Mutating a nanobody against a DUF4325 domain-containing protein

The target is a DUF4325 domain-containing protein from Actinomycetes.

Target sequence: MGDRHVFEDSQDERGSRRYADAYLDGDGRLVLSIHDLGPVVEDFFGCFEYESFTTFSVEQTTRLRADLGEDLIAAIGERFASQRELAEYAAALVGSGEHWSRAGD

Starting nanobody, numbered sequentially along the chain: QVQLQESGGGLVQAGGSLRLSCAASGRTRSIIAYGWYRQAPGKEREFVATIDFNGFIVYADSVKGRFTISRDNAKNTVYLQMNSLKPEDTAVYYCAALLGKGRLVNLQRESAYDYWGQGTQVTVSS

Every structure and every effect on binding described here comes from a computer model's prediction, and none has been measured.

1. The binder's F53, in CDR2, rests against an aromatic cluster of target residues F44, F45 and Y50. What happens when F53Y adds a hydroxyl to its ring? Prediction: the candidate is a better predicted binder and becomes the running best. Y53 keeps the same neighbours, while binder K101 gains a backbone hydrogen bond with target A103 and binder N54 leaves target Y50. A ring seems to suit this cluster, though no contact explains the hydroxyl's benefit.

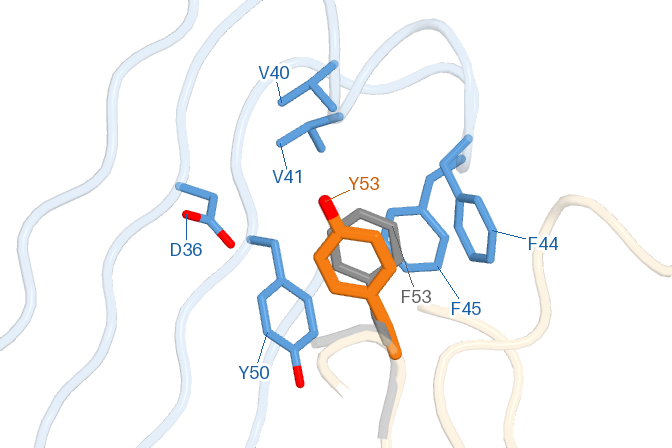
F53Y beside target F44, F45 and Y50, with the old side chain gray, the new one orange and the target's residues blue. In every panel, a dashed line is a polar contact in that particular model; the discussion ignores those that don't recur across predictions.

2. In the binder's CDR1, R29 hydrogen-bonds to the backbone of target D43. How does R29F, which trades a positive charge for a hydrophobic ring, fare? Prediction: it comes out ahead and is carried forward. F29 has no lasting contact with the target. However, binder I32 and K101 now pack against target A103, and K101 exchanges its bond with A103 for one to the backbone of target F45. The benefit may be indirect, through the way the loops settle.

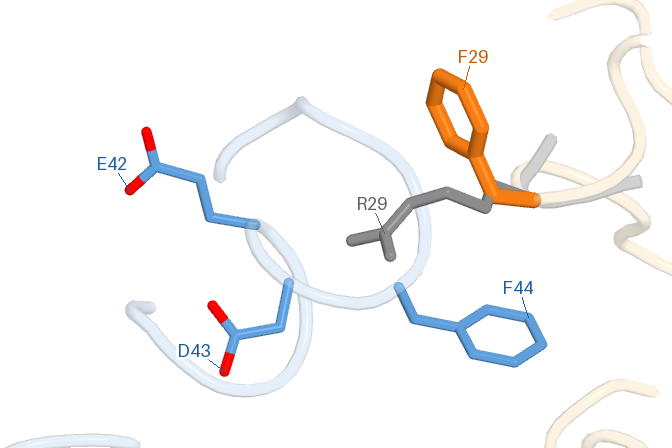
R29F near target E42, D43 and F44.

3. Binder K101, in CDR3, now links the backbone of target F45 with target A103. What does removing its side chain through K101G do? Prediction: the result is a poorer predicted binder, so the running best stands. G101 only grazes A103 and the hydrogen bond is gone, losses that nothing in this candidate appears to offset.

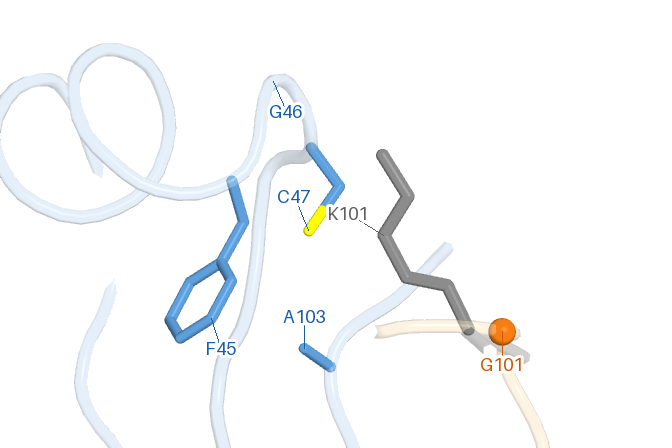
K101G with target F45, G46, C47 and A103.

4. The carboxylate of binder D52, in CDR2, hydrogen-bonds to target Y50 and H99. How does the neutral, branched replacement D52T compare? Prediction: it comes out far behind, and D52 stays. The model cannot place this nanobody on the target with confidence, so there are no new contacts to interpret. That suggests the aspartate is an anchor whose charge or geometry threonine cannot reproduce.

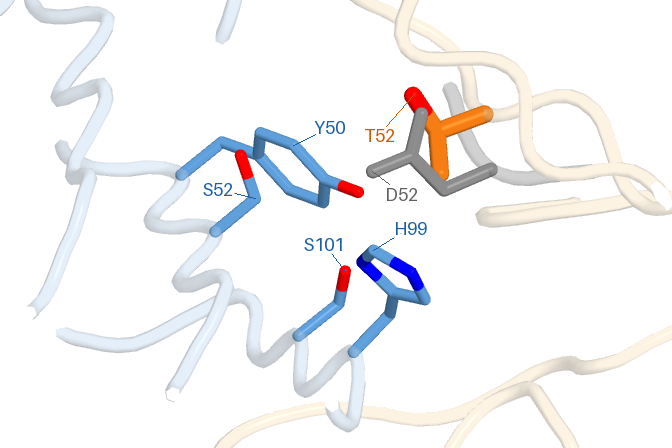
D52T with target Y50, S52, H99 and S101.

5. Binder I31 in CDR1 brushes target F44 and F45, and binder F56 in CDR2 lies against target T54, A87 and H99. In CDR3, binder N106 hydrogen-bonds to target E98 and touches target W100. What follows from I31L, F56V and N106V together? Prediction: this is a poorer predicted binder and is set aside. L31 remains peripheral, V56 reaches only H99, and V106 touches E98 and W100 without the hydrogen bond. Binder I32 and N54 gain some packing, while K101 loses some. The missing polar bond or the smaller residue at 56 could be responsible, but the mutations cannot be separated.

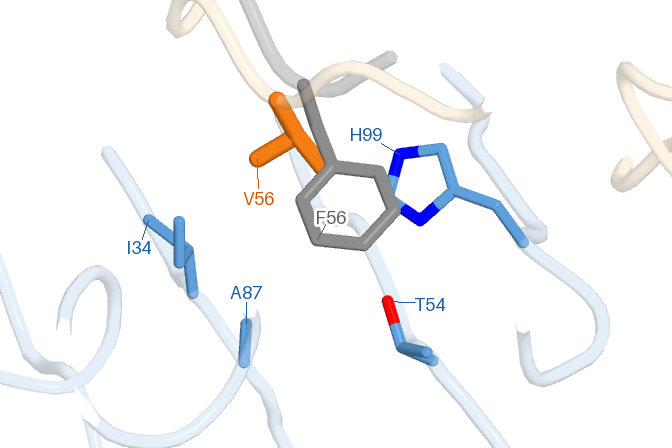
F56V with target I34, T54, A87 and H99.

6. Binder F29 has no steady partner on the target. What is the effect of F29S, which puts a small polar residue at this CDR1 position? Prediction: the candidate is a much poorer predicted binder, and F29 is retained. S29 skims target F44 and F45. Binder I32 shifts from target A103 to S101, the binder's framework residue N73 leaves F44, and binder K101 loses its bond to F45. A large residue at 29 may help position the surrounding loops even without a direct contact.

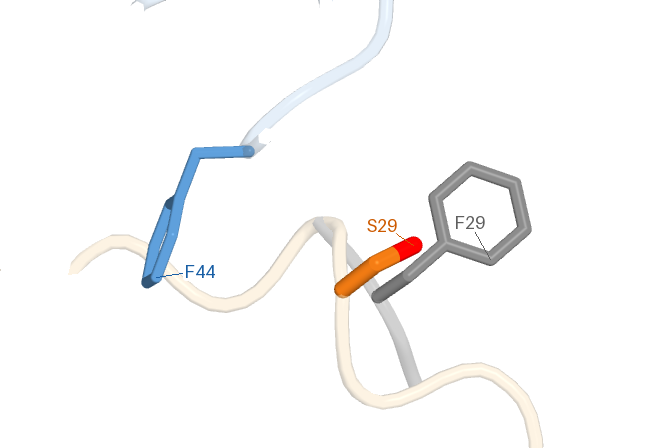
F29S beside target F44.

7. Binder S30, in CDR1, lightly touches target F44 and F45. Binder F56 still meets target T54, A87 and H99, and binder K101 meets target F45 and A103. How do S30G, F56I and K101G perform together? Prediction: they come out ahead, and all three enter the running best. G30 forms a backbone-to-backbone hydrogen bond with F44, and binder F29 settles onto target D43, F44 and F45. I56 keeps only H99, and G101 hardly reaches A103. Since K101G alone is unfavorable, the gain probably depends on its companions, perhaps because glycine at 30 lets CDR1 approach more closely.

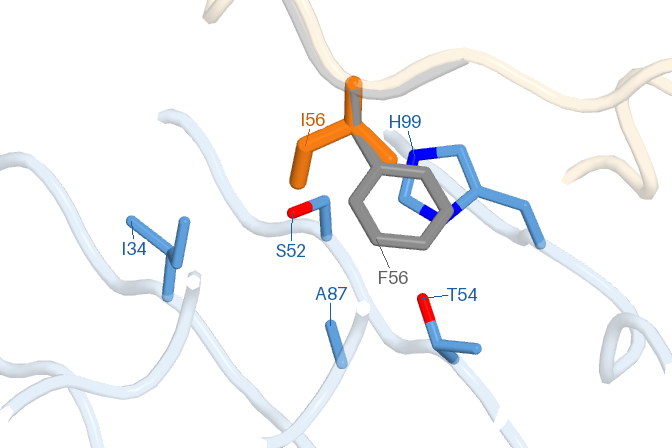
F56I with target I34, S52, T54, A87 and H99.

8. Binder I56 leans on target H99, and binder Q108, in CDR3, hydrogen-bonds to that histidine's backbone. Where do I56Y and Q108V leave the design? Prediction: it comes out far behind, and neither mutation is kept. Y56 reaches target T54 and A87 as well as H99, but V108 has no stable contact, and binder N54 loses its hydrogen bond to target D36. Extra packing, including some by binder F29 and N54, apparently fails to replace the lost bonds, although neither mutation is tested alone.

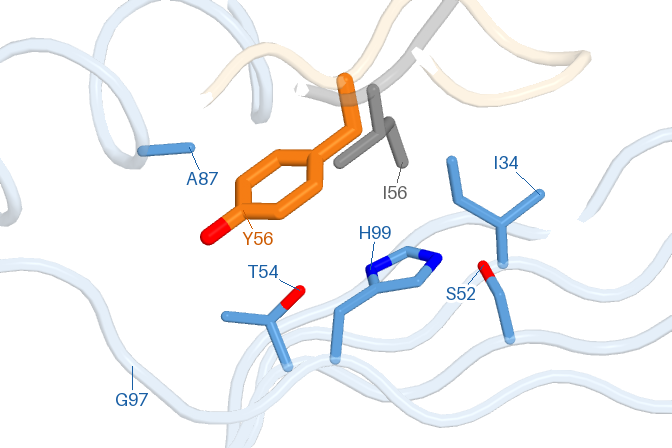
I56Y with target I34, T54, A87 and H99.

9. The backbone of binder G30 bonds to that of target F44. What if G30E places a charged side chain here? Prediction: a much poorer predicted binder results, so glycine remains. E30 only brushes target F44 and F45, the backbone bond disappears, and binder F29 lifts away from target D43 and F44. Glutamate is probably too large for this close approach, and its charge is an unlikely match for the phenylalanines.

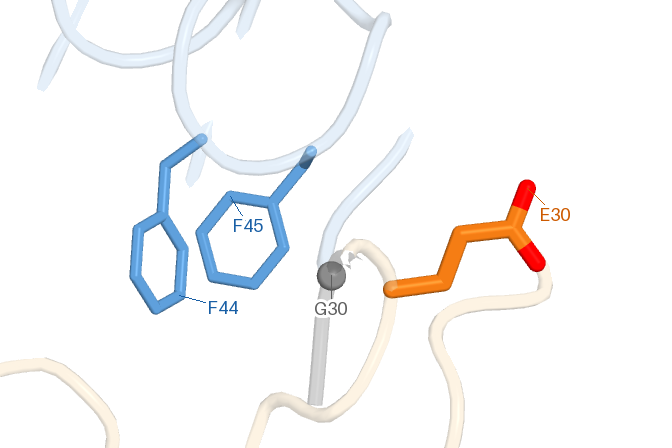
G30E beside target F44 and F45.

10. Binder Y53 sits among target F44, F45 and Y50. How does this part of CDR2 respond to Y53D? Prediction: the candidate comes out far behind and is dropped. D53 retains contact only with F45, although binder F29 and N54 pick up packing nearby. A short carboxylate cannot cover the surface that a ring does, and shedding its water beside aromatic residues is likely to be costly.

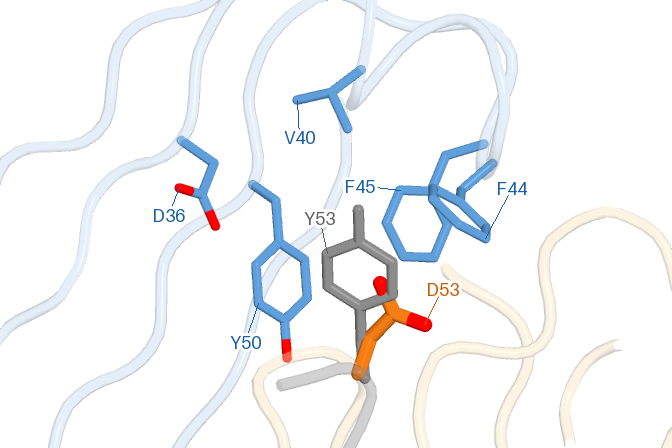
Y53D with target D36, V40, F44, F45 and Y50.

11. In CDR2, binder I56 touches target H99, and binder V58 skims target S96, G97 and H99. Binder N106 bonds to target E98 and rests on target W100. What comes of combining I56L, V58T and N106E? Prediction: the combination is a much poorer predicted binder, leaving the running best unchanged. L56 still meets H99 and T58 stays marginal. E106 keeps W100 but loses the hydrogen bond and brings a negative charge close to E98. Repulsion is a plausible cause, though the other mutations may contribute.

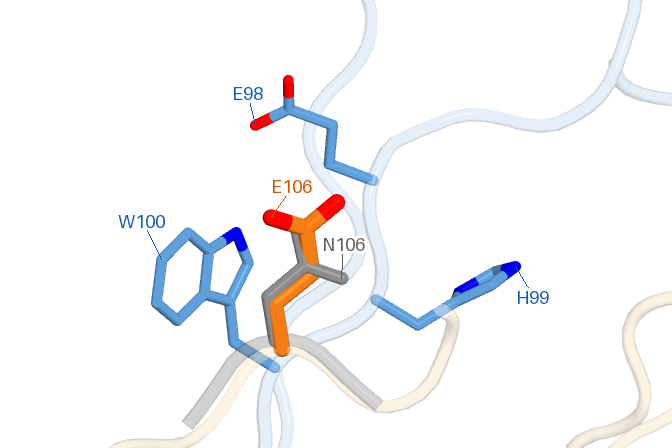
N106E with target E98, H99 and W100.

12. Binder F29 lies against target D43, F44 and F45, while binder G100, in CDR3, scarcely reaches target A103. What do F29R and G100P do as a pair? Prediction: they give a better predicted binder, which becomes the running best. R29 trades the ring's packing for a hydrogen bond to the backbone of target E42. P100 fits against F45 and A103, and binder L107 gains contact with target S101. Proline may stiffen CDR3 while adding hydrophobic surface, but its share of the gain is unknown. Arginine trails phenylalanine in candidate 2, so its return may be either helpful in this setting or merely tolerated.

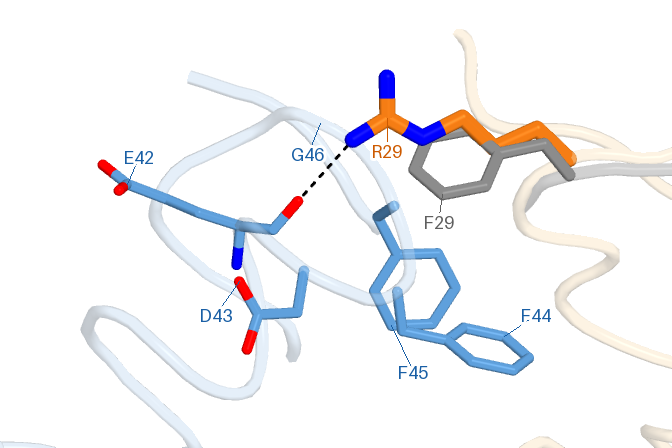
F29R with target E42, D43, F44 and F45.

13. Binder N54, in CDR2, hydrogen-bonds to target R18 and D36. Binder Q108 bonds to the backbone of target G97 and H99 and touches target E98. How do N54L and Q108R fare? Prediction: the pair comes out behind and is not adopted. L54 packs against target I34 and Y50, binder I32 also reaches Y50, and R108 finds no steady partner. Each mutated site gives up hydrogen bonding, so either could account for the decline.

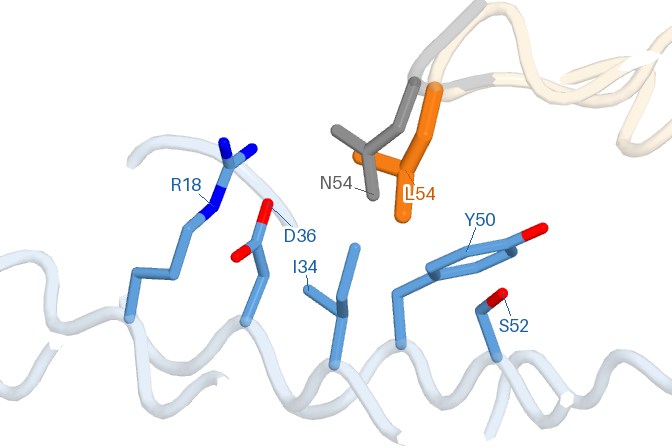
N54L with target R18, I34, D36 and Y50.

14. With binder N54 still bonded to target R18 and D36, what does the much larger side chain of N54W do on its own? Prediction: it makes a poorer predicted binder, and N54 stays. W54 spreads across target R18, I34, D36 and Y50 and still hydrogen-bonds to D36, but no longer to R18. Asparagine's amide can both donate and accept hydrogen bonds, whereas tryptophan's ring nitrogen only donates, which may matter more here than added surface.

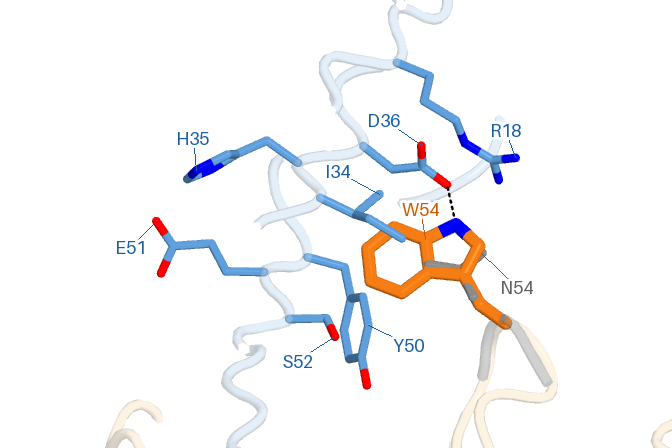
N54W with target R18, I34, D36 and Y50.

15. Binder G30 pairs with the backbone of target F44, and binder R103, in CDR3, only grazes target S101 and R102. What is the outcome of G30M with R103Q? Prediction: this candidate comes out far behind and is discarded. M30 loses the backbone bond and just brushes target F45, Q103 skims target H99 and W100, and binder N106 loses its bond to target E98. The resemblance to G30E points to crowding at 30, without excluding a role for R103Q.

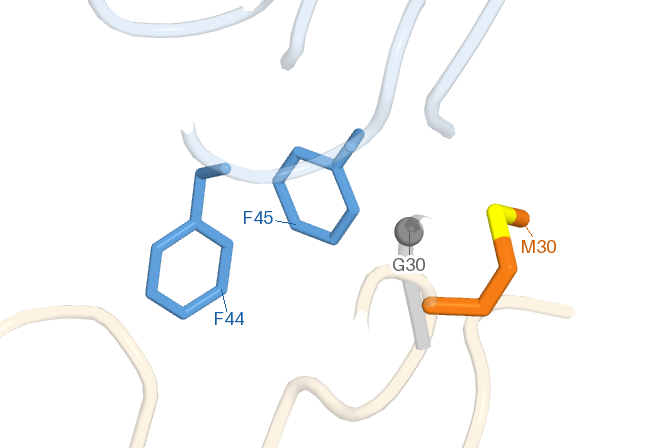
G30M beside target F44 and F45.

16. Binder G30 bonds to target F44, its CDR1 neighbour I32 touches target F45 and A103, and binder G55 in CDR2 lightly meets target R84. How does the design respond to G30A, I32N and G55R? Prediction: it comes out about level, so the running best is kept. A30 replaces the backbone bond with packing against F44 and F45. N32 touches F45 and target Y50 and hydrogen-bonds to target Y50 and S101, while R55 has no lasting contact. Binder I56 gains target I34, and binder L107 leaves S101. Alanine may be small enough to fit, or gains and losses may cancel.

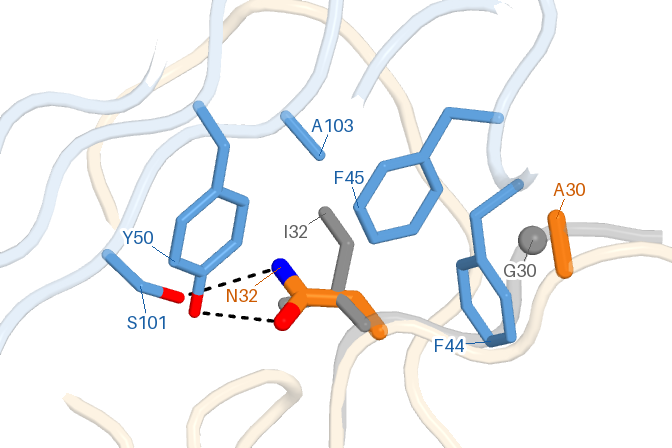
I32N and G30A with target F44, F45, Y50, S101 and A103.

17. In CDR3, binder G101 hardly touches target A103, and binder V105 pairs backbone to backbone with target S101. What happens when G101R and V105Y enlarge both side chains? Prediction: the candidate is about as good a predicted binder, and the running best holds. R101 gains a backbone hydrogen bond with A103, and Y105 preserves the pairing with S101. Main-chain contacts may leave latitude in the choice of side chain, though it is unclear why the added bond brings no net gain.

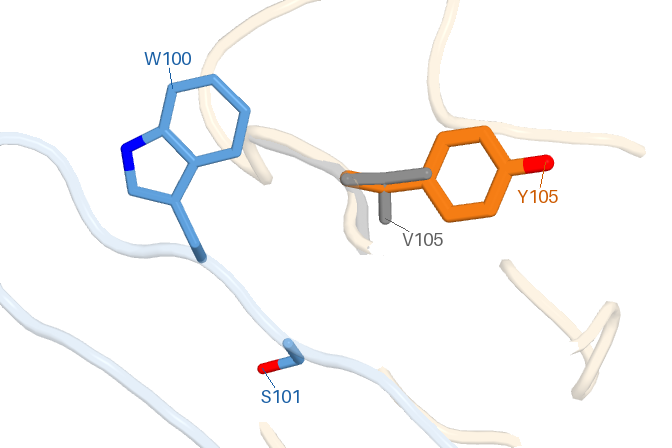
V105Y beside target W100 and S101.

18. Binder I32 rests on target F45 and A103, binder D52 bonds to target Y50 and H99, and binder Y53 occupies the target's aromatic cluster. What do I32W, D52T and Y53K produce together? Prediction: they produce a much poorer predicted binder, and none is carried forward. The model finds no reliable placement, so the new contacts are unknown. D52T alone has the same effect in candidate 4 and may be sufficient here, although bulk at 32 and charge at 53 could add to it.

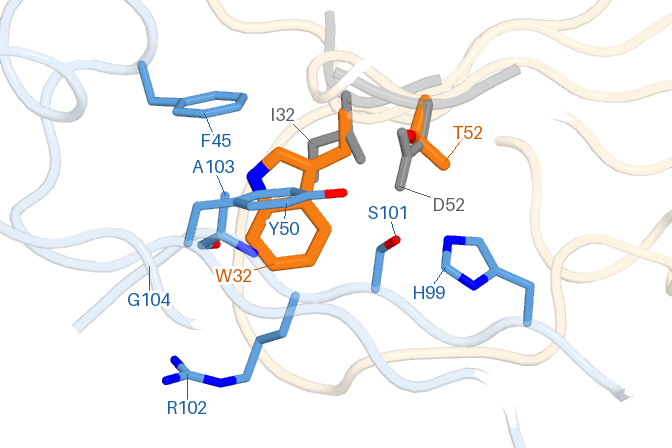
D52T and I32W, laid onto the earlier design's pose, with target F45, Y50, H99, S101 and A103.

The best design overall is candidate 12, a far better predicted binder than the start, with a confidently modelled interface. It carries S30G, F53Y, F56I, G100P and K101G, with position 29 back at its original arginine.

Final sequence: QVQLQESGGGLVQAGGSLRLSCAASGRTRGIIAYGWYRQAPGKEREFVATIDYNGIIVYADSVKGRFTISRDNAKNTVYLQMNSLKPEDTAVYYCAALLPGGRLVNLQRESAYDYWGQGTQVTVSS

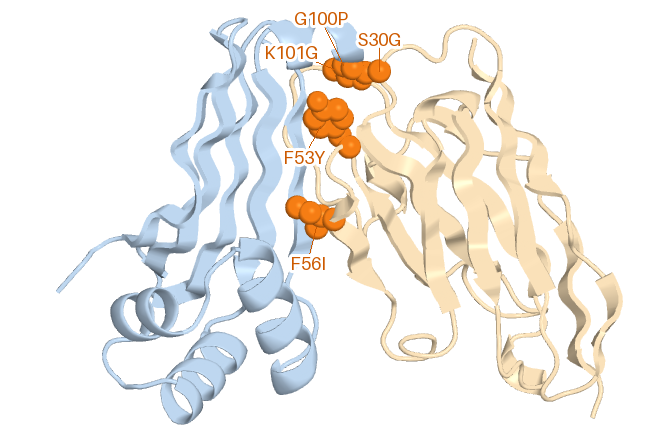
The whole final complex, with the target pale blue, the binder pale orange and the side chains that differ from the start as orange spheres.

Against this target, the predictions favor a CDR2 that combines precise polar contacts with an aromatic ring. Binder D52 bonds to target Y50 and H99, binder N54 bridges target R18 and D36, and binder Y53 covers target F44, F45 and Y50. Around that aromatic cluster they favor a very small residue at binder position 30, with glycine allowing a backbone bond to F44, and a large one at 29, either arginine or phenylalanine. Binder I32 and P100 supply hydrophobic contact with target F45 and A103, and binder I56 with target H99, although their individual contributions are untested.

In CDR3, the favored arrangement pairs the backbone of binder G102, V105 and L107 with the target strand from H99 to A103, while binder L104 packs against target F53, W100, S101 and R102. Neutral amides at binder 106 and 108 add hydrogen bonds to target E98 and the nearby backbone, and every combination that replaces either comes out behind in the prediction.

The predictions argue against threonine at binder position 52, aspartate at 53, serine at 29, long side chains at 30 and a negative charge beside target E98. They also disfavor giving up the hydrogen bonding of binder N54 in exchange for more hydrophobic surface.